Biochemist: How does an antibody grip a site where greasy helical side chains sit among lysines and arginines, whose charges are costly to take out of water? The target is a cystatin domain-containing protein from Trichinella, and the binder is an Fv, numbered sequentially along each chain.

Target: MSAVLFIVVIACLFTNTEESWAAAQRQLGLIKIVIYKKDLAHFEYFHKILEAIDATSPVTYTGTVIFIARMTKCMTSPKMRIKEIYQDCEETGSRLYCTLNYRYQDKPEDYALKCDPIDDSHT

Starting design: VH: EVQLVQSGAEVKKPGSSVKVSCKASGGTFSLYYYSWVRQAPGQGLEWMGGILVLLGTINYAQKFQGRVTITADESTSTAYMELSSLRSEDTAVYYCARFPDFFDDDENDGPSWGQGTLVTVSS VL: NFMLTQPHSVSESPGKTVTISCTRSSGSIRVYFVYWYQQRPGSAPTTVIYRDTNRSSGVPDRFSGSIDSSSNSASLTISGLKTEDEADYYCQSLGSNGDYLVFGGGTKLTVL

In silico complex, binder last:
Amino acid sequence: MSAVLFIVVIACLFTNTEESWAAAQRQLGLIKIVIYKKDLAHFEYFHKILEAIDATSPVTYTGTVIFIARMTKCMTSPKMRIKEIYQDCEETGSRLYCTLNYRYQDKPEDYALKCDPIDDSHT
Amino acid sequence: EVQLVQSGAEVKKPGSSVKVSCKASGGTFSLYYYSWVRQAPGQGLEWMGGILVLLGTINYAQKFQGRVTITADESTSTAYMELSSLRSEDTAVYYCARFPDFFDDDENDGPSWGQGTLVTVSS
Amino acid sequence: NFMLTQPHSVSESPGKTVTISCTRSSGSIRVYFVYWYQQRPGSAPTTVIYRDTNRSSGVPDRFSGSIDSSSNSASLTISGLKTEDEADYYCQSLGSNGDYLVFGGGTKLTVL
């Protein structure tokens, strides 16, 4: 009962929002790839994307993405894959509120990125 | 399942251009790196360049810089390579290859190769 | 830029073991993944080893990849050689933050 019912419920949810899911996956992929390449180029440690907050239109050749990130304890290496970062790397430090400005065809490691620590003094 | 289907063989005159297409199926086209590799008769494999489709970022081998143009069309899931100012030395089989994305979770087989496109440059 | 150097040819008898080397001229072989491709005459290349040591689906376990940091090289080892293993073999690696690909010159394997 549980496995069959679970499959049916999931299928219904996804068929109603398939185009929204595709757009969200593309945007998340973009942020993850850009941060991966920026980490390799500029940082000693990889970062994880915790949450995508907002973006300008995804159909333009320039845009802005806003997201939450956090540093990990994994040192940067071109042999480390994005999947492994998210599966294996322990998070450390403050959460970061990040704004990324992308431009199509520019090198992703050169996109303008601003990250500010989220104030955790209230927690 | 990945399939890379390339355009058919071409016969070209010296000084002209050729544009080879590579239509991909399987996976999300924009999340992959597409590479162009050629092989002259009796010779080895030679990298020409590649594109990360999502970001439009292109890298060209120095030997081909200025003569090769690599593009992609997400709406048709097709990568393109155009080689200009053709010479007899450009007679070769031209391959596209889809290299594993940074996520690894979709591909446990490494790069996938197209069937090849023979370009013959003769007067 | 760097080069990947392979022997031009190797030969060995059926049932025996052969090792094809792939030596990187500059930078450490350990920094970027190595791939191995098999190409039979008239055919497109196919991937046999990806990410240093992983076999592609359908590749027999008698194929193995390895990295030797001391000689700055990768190796493809084929044990229990069969006549169908006769092909050209190419190694490939990366440089410049993974944005640049380099192929080895290729090795013709003859099984006799």
């Amino acid at each position: 009962m549980s496995a069959v019912l679970f499959i049916v419920v999931i299928a219904c949810l996804f068929t109603n929002t398939e185009e929204s899911w595709a757009a969200a996956q593309r945007q998340l992929g973009l942020i993850k790839i850009v941060i991966y390449k920026k980490d390799l180029a500029h940082f000693e440690y990889f970062h994880k994307i915790l949450e995508a907050i907002d973006a300008t239109s995804p159909v333009t050749y320039t845009g802005t993405v806003i997201f939450i990130a956090r540093m990990t304890k994994c040192m940067t290496s071109p042999k480390m894959r994005i999947k492994e970062i998210y599966q294996d790397c322990e998070e450390t430090g403050s959460r970061l509120y990040c704004t990324l400005n992308y431009r199509y065809q520019d090198k992703p490691e050169d996109y303008a990125l601003k990250c500010d620590p989220i104030d955790d003094s209230h927690t | 399942e990945v399939q890379l289907v390339q355009s058919g063989a071409e016969v070209k005159k010296p000084g002209s251009s050729v544009k080879v297409s590579c239509k991909a199926s399987g996976g999300t086209f924009s999340l992959y790196y597409y590479s162009w590799v050629r092989q002259a008769p009796g010779q080895g494999l030679e990298w020409m360049g590649g594109i990360l489709v999502l970001l439009g970022t292109i890298n060209y081998a120095q030997k081909f810089q200025g003569r090769v143009t690599i593009t992609a069309d997400e709406s048709t899931s097709t990568a393109y390579m155009e080689l200009s100012s053709l010479r007899s030395e450009d007679t070769a089989v031209y391959y596209c290859a889809r290299f594993p994305d940074f996520f690894d979770d979709d591909e446990n087989d490494g790069p996938s190769w197209g069937q090849g496109t023979l370009v013959t440059v003769s007067s | 830029n760097f080069m990947l150097t392979q022997p031009h040819s190797v030969s060995e008898s059926p049932g025996k073991t052969v090792t094809i080397s792939c030596t990187r001229s500059s930078g450490s072989i350990r920094v970027y993944f190595v791939y191995w491709y098999q190409q039979r005459p008239g055919s497109a290349p196919t991937t046999v080893i990806y990410r240093d040591t992983n076999r592609s689906s359908g590749v027999p376990d008698r194929f193995s990849g390895s990295i030797d940091s001391s000689s700055n090289s990768a190796s493809l080892t084929i044990s229990g050689l069969k006549t169908e293993d006769e092909a050209d073999y190419y190694c490939q690696s990366l440089g410049s933050n993974g944005d640049y690909l380099v192929f080895g010159g290729g090795t013709k394997l003859t099984v006799l």

Structural biologist: Every structure here is computed, and every effect on binding is judged from those models rather than measured. At the start, VH Leu54 and Leu55 in CDR-H2 and Phe102 and Phe103 in CDR-H3 cover the target's helical face around Leu30 and Ile33. VL meets a target loop at Pro78 and Lys79.

Biochemist: With that as the template, our best design so far, what does VH Leu54Val + VL Phe33Thr do?

Structural biologist: Predicted affinity falls sharply. VH Leu54 rests on target Arg26 and Leu30, and VL Phe33, in CDR-L1, on target Lys79. Smaller side chains may cover these poorly, but the variant has no reliable pose to inspect. The template stays.

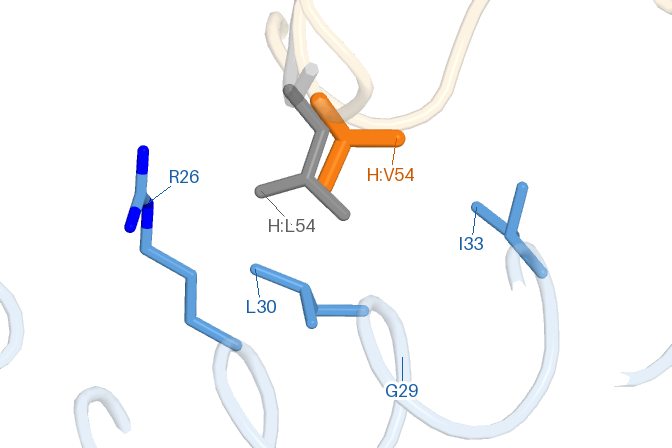
VH Leu54Val overlaid on the earlier pose, with the old side chain gray, the new one orange, and target Arg26, Gly29, Leu30 and Ile33 blue. Throughout, dashed lines are the polar contacts of just the one model drawn; a bond that most other predictions lack is treated as absent in the text.

Biochemist: And VH Leu54Asp + Leu55Thr + Phe102Trp?

Structural biologist: That is predicted to be very harmful. VH Leu55 ordinarily touches target Leu30, Val34 and Pro108, while VH Phe102 meets target Ile33, Tyr36 and Ile82. Polar replacements for both leucines probably suit this greasy surface badly, and tryptophan adds bulk, but no dependable complex emerges.

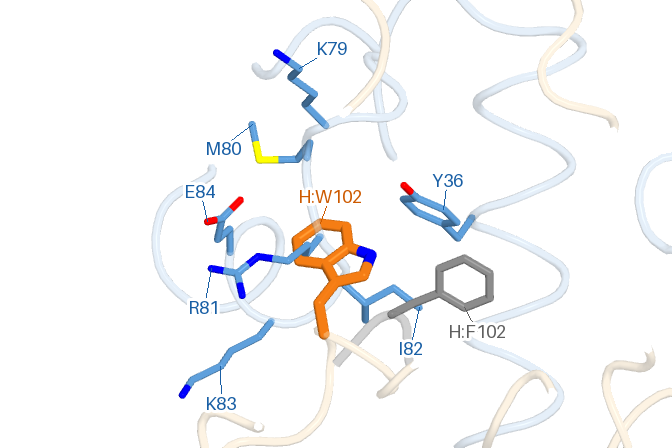
VH Phe102Trp overlaid on the earlier pose, near target Tyr36 and Lys79 through Glu84.

Biochemist: What about VH Gly56Ile + VL Val31Asn?

Structural biologist: Predicted affinity falls. VH Ile56 settles against target Tyr104, which glycine only grazes, but VH Leu55 and Thr57 lose hydrogen bonds to the backbone of target Gln105 and Asp106. VL Asn31 largely gives up valine's contact with target Pro78. Either substitution could be responsible.

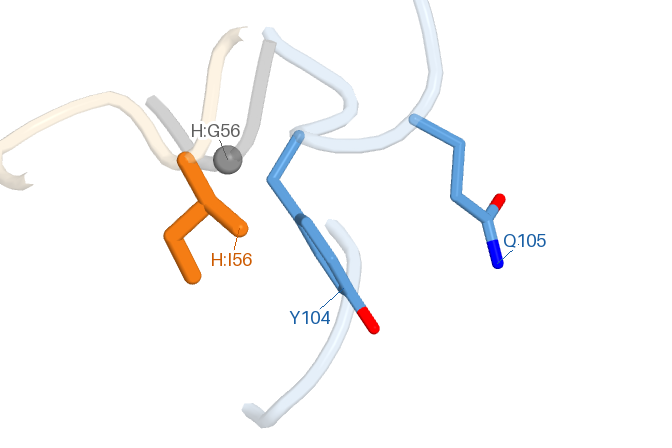
VH Gly56Ile beside target Tyr104 and Gln105.

Biochemist: How does VH Asp104Tyr + VL Phe33Met fare?

Structural biologist: It is predicted to be strongly deleterious. An acid that brushes target Arg81 disappears, along with the ring against target Lys79. Either might matter on this basic loop, though the variant cannot be placed with confidence.

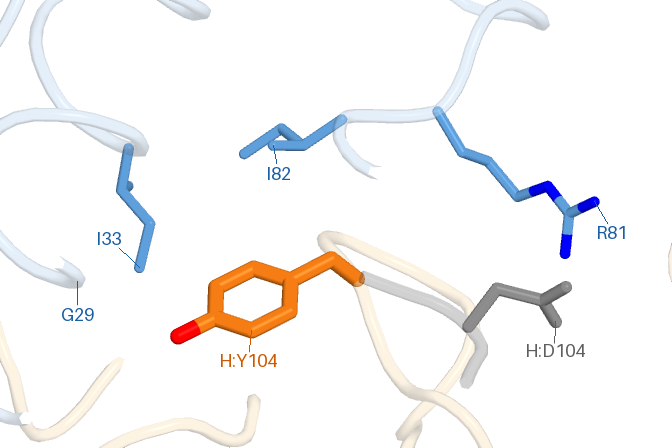
VH Asp104Tyr overlaid on the earlier pose, with target Gly29, Ile33, Arg81 and Ile82.

Biochemist: And VH Phe102His + VL Phe33Ser?

Structural biologist: Predicted affinity falls steeply, leaving no trustworthy pose. Both phenylalanines become more polar, so I suspect poorer nonpolar contact with target Ile33, Tyr36 and Ile82, with the hydrocarbon stem of target Lys79, or with both. The starting design remains the template.

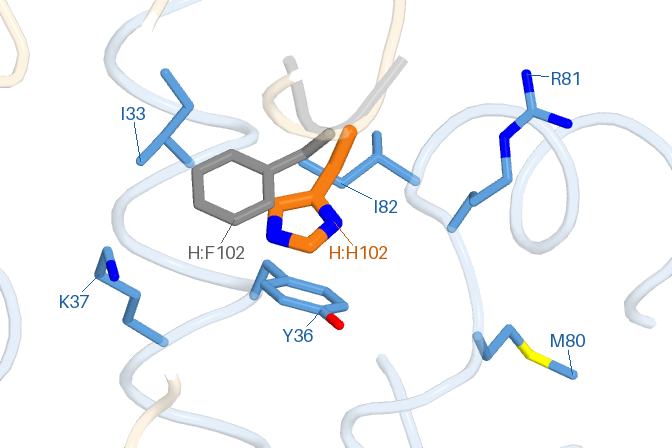
VH Phe102His among target residues including Ile33, Tyr36, Lys37 and Ile82.

Biochemist: What comes of VH Leu31Tyr + Pro100Phe + Phe102Tyr?

Structural biologist: This step is predicted to be beneficial and becomes the template. VH Tyr102 keeps phenylalanine's packing partners and trades a backbone hydrogen bond with target Ile82 for a hydrogen bond to target Lys37. A ring with a polar tip plausibly suits that boundary between grease and charge. VH Tyr31, in CDR-H1, newly skims target Gln25 and Arg26, while VH position 100 has no steady contact before or after. No single substitution can take the credit.

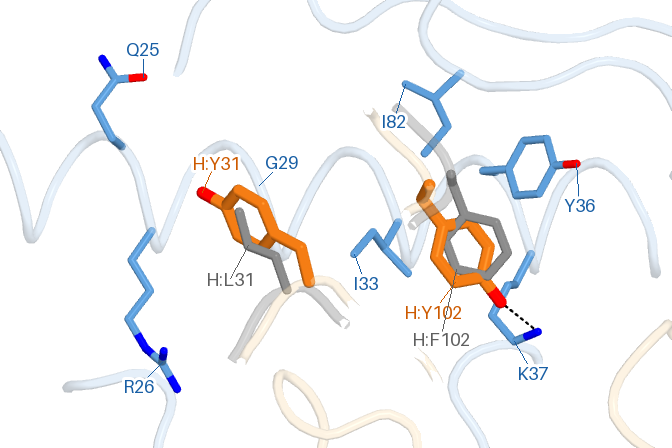
VH Phe102Tyr and Leu31Tyr, with target residues including Gln25, Arg26, Ile33, Tyr36 and Lys37.

Biochemist: On that template, what does VH Leu54Lys + Phe103Trp do?

Structural biologist: It is predicted to be severely harmful. VH Lys54 loses leucine's contacts, perhaps repelled by target Arg26. VH Phe103 touches target Gly29, Lys32, Ile33 and Ile82, but tryptophan loses Ile82, suggesting that the larger ring fits less well. A hydrogen bond from VH Asn59 to target Lys107 also goes.

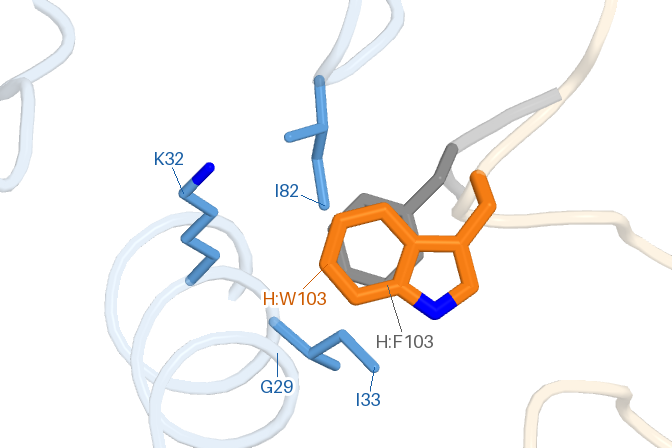
VH Phe103Trp with target Gly29, Lys32, Ile33 and Ile82.

Biochemist: What about VH Tyr31Asp + VL Val31Leu + VL Asp52Thr?

Structural biologist: Predicted affinity falls a long way. Threonine cannot reproduce the salt bridge from VL Asp52, in CDR-L2, to target Lys79, which is one possible cause. The other substitutions alter residues beside target Arg26 and Pro78, and the pose is too uncertain to reveal their effects.

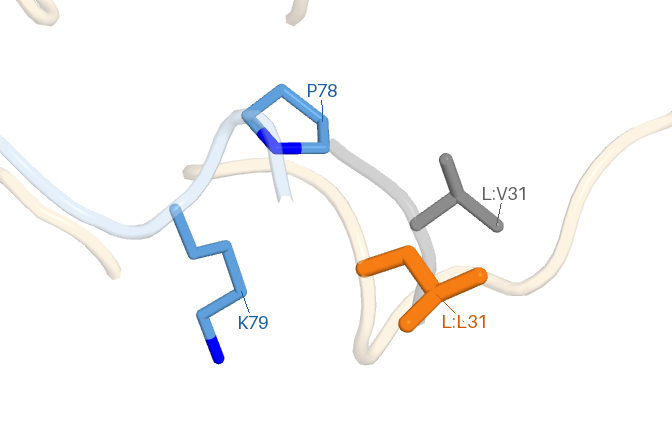
VL Val31Leu near target Pro78 and Lys79.

Biochemist: And VH Thr57Ser + Asp105Glu?

Structural biologist: That is predicted to be neutral, so the template stays. Serine loses threonine's hydrogen bond to the target Asp106 backbone and only grazes target Lys107 and Pro108. Glutamate, despite its charge, loses aspartate's salt bridge to target Arg81 and contact with Lys83. New packing elsewhere, including VH Asp104 against target Arg81, may compensate.

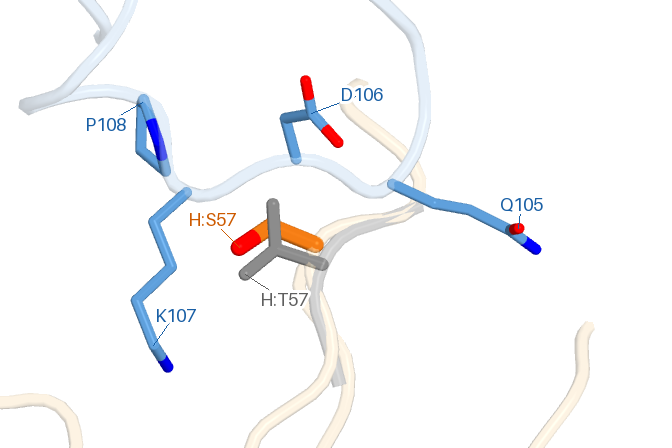
VH Thr57Ser beside target Gln105, Asp106, Lys107 and Pro108.

Biochemist: How about VH Gly56His + VH Asp105Gln + VL Val31Trp?

Structural biologist: Predicted affinity hardly moves, and nothing is carried forward. Histidine leans on target Tyr104, and tryptophan covers target Ser77 as well as Pro78, while glutamine gives up the bridge to target Arg81. The same two CDR-H2 hydrogen bonds vanish as with VH Gly56Ile, so glycine may preserve the loop's shape, though losing those bonds need not mean a net cost.

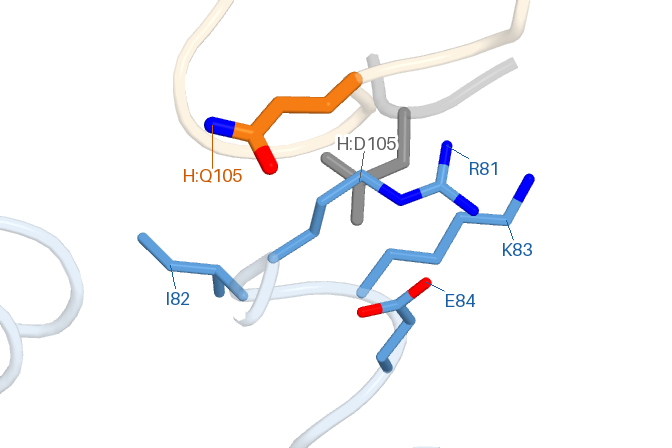
VH Asp105Gln with target Arg81, Ile82, Lys83 and Glu84.

Biochemist: What does VH Asp105Glu + VL Arg30Asp do?

Structural biologist: It is predicted to be harmless, with no gain to keep. VH Glu105 again loses contact, and the same packing appears elsewhere. VL position 30 still hydrogen-bonds to target Lys79 through the backbone, which may explain why it tolerates a charge reversal.

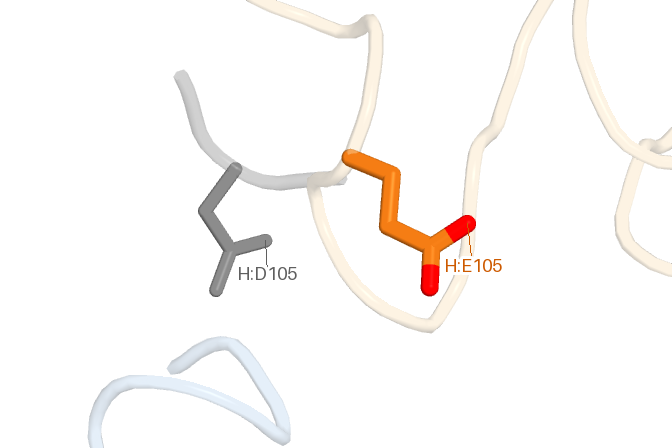
VH Asp105Glu, with the old binder overlaid on the new pose and no target residue near enough to draw.

Biochemist: And VH Phe103Leu + VL Val31Lys?

Structural biologist: Predicted affinity rises, and both enter the template. Leucine keeps all of phenylalanine's partners, and lysine, like valine, lies against target Pro78, presumably using its hydrocarbon stem. Elsewhere, VH Glu107 gains a salt bridge to target Arg81, which VL Phe33 now also touches. VH Tyr102 shifts its packing from target Ile82 to Lys37, and VL Asp99 no longer sits close to the like-charged target Glu109. The benefit may come from this wider resettling.

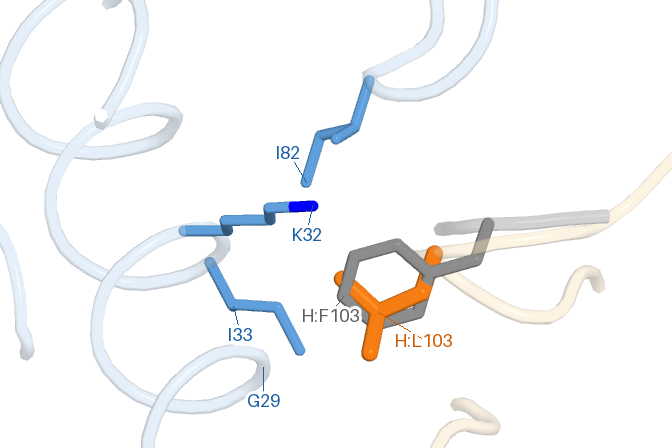
VH Phe103Leu with target Gly29, Lys32, Ile33 and Ile82.

Biochemist: What happens with VH Leu54Ile + Leu55Phe?

Structural biologist: The pair is predicted to be deleterious. Phenylalanine adds contacts with target Ile33 and Tyr111, but isoleucine loses target Arg26. VH Thr57 also loses its hydrogen bond, and VH Phe100 and Glu107 lose the contacts they make with target Arg81 in this template. Both replacements are hydrophobic, so shape seems to matter too.

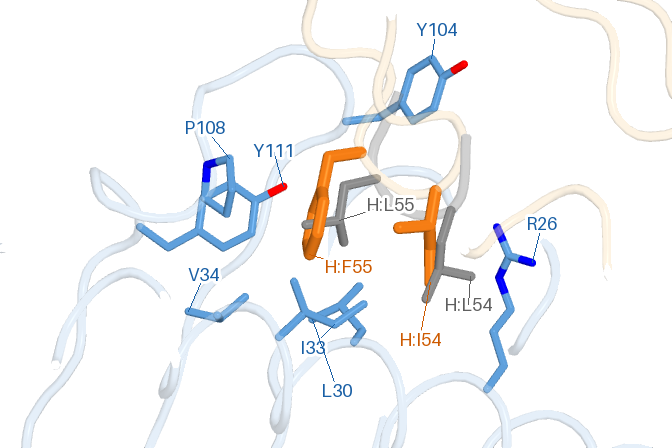
VH Leu55Phe and Leu54Ile among target residues including Arg26, Leu30, Ile33, Pro108 and Tyr111.

Biochemist: And VH Leu54Asp + VH Phe100Tyr + VL Tyr32Arg?

Structural biologist: Predicted affinity falls heavily, with no credible pose. Aspartate might seem a partner for target Arg26, but it is a poor cover for target Leu30. The step also alters the ring on target Arg81 and replaces the one on target Pro78 with a positive charge beside a basic loop, so the cause remains open.

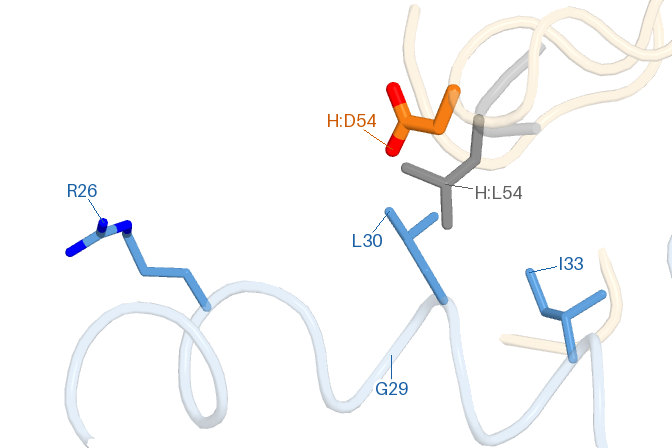
VH Leu54Asp near target Arg26, Gly29, Leu30 and Ile33.

Biochemist: What about VH Tyr34Ile + VL Arg30Lys?

Structural biologist: This step is predicted to be helpful and is kept. VH position 34, in CDR-H1, has no steady target contact either way, and VL Lys30 retains the backbone hydrogen bond to target Lys79. VH Phe100 actually lets go of target Arg81, and VH Tyr102 of target Lys37. The contacts do not explain the gain.

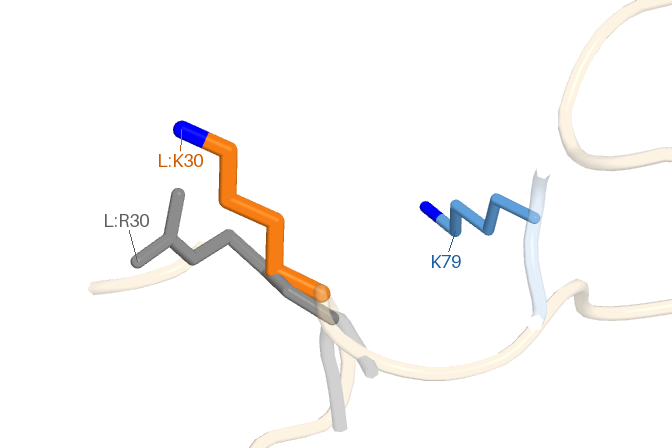
VL Arg30Lys beside target Lys79.

Biochemist: Which design is best overall?

Structural biologist: That latest template, whose predicted binding is far better than the start's. It carries VH Leu31Tyr + Tyr34Ile + Pro100Phe + Phe102Tyr + Phe103Leu and VL Arg30Lys + Val31Lys, and its interface is modelled with confidence.

Final design: VH: EVQLVQSGAEVKKPGSSVKVSCKASGGTFSYYYISWVRQAPGQGLEWMGGILVLLGTINYAQKFQGRVTITADESTSTAYMELSSLRSEDTAVYYCARFFDYLDDDENDGPSWGQGTLVTVSS VL: NFMLTQPHSVSESPGKTVTISCTRSSGSIKKYFVYWYQQRPGSAPTTVIYRDTNRSSGVPDRFSGSIDSSSNSASLTISGLKTEDEADYYCQSLGSNGDYLVFGGGTKLTVL

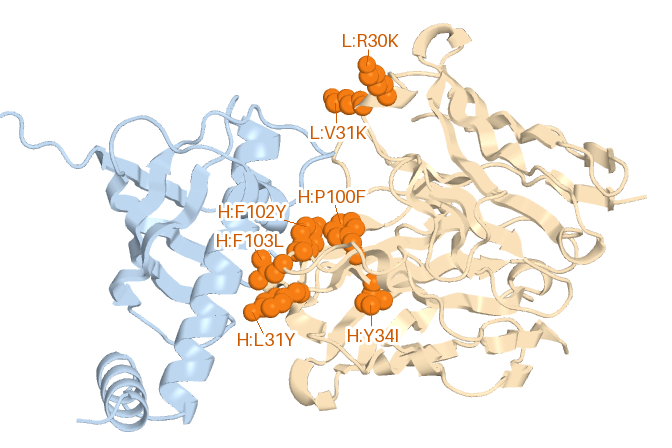
The whole final complex, with the target pale blue, the binder pale orange, and side chains that differ from the start as orange spheres.

Biochemist: So what does this target want from a binder?

Structural biologist: The predictions favor nonpolar side chains of modest size on the helical face, with leucines at VH 54, 55 and 103, joined by tyrosine at VH 102. Against the target's Pro78 and Lys79, they favor keeping the rings of VL Tyr32 and Phe33, with lysines accepted at VL 30 and 31.

Acids meet the surrounding positive charges: VH Glu74, Asp104 and Asp105 pair with target Arg26, Lys83 and Arg81, and VL Asp52 and Asp99 with target Lys79 and Lys37. The VH Asp105 bridge appears dispensable. VL Arg51 supplies the opposite pairing, with target Glu84.

Because every step combines substitutions, rules for single positions are inferences. Still, the predictions discourage tryptophan at VH 102 or 103, removing the acid at VL 52, and above all replacing VH Leu54 or VL Phe33, since every step that changes either lowers predicted affinity.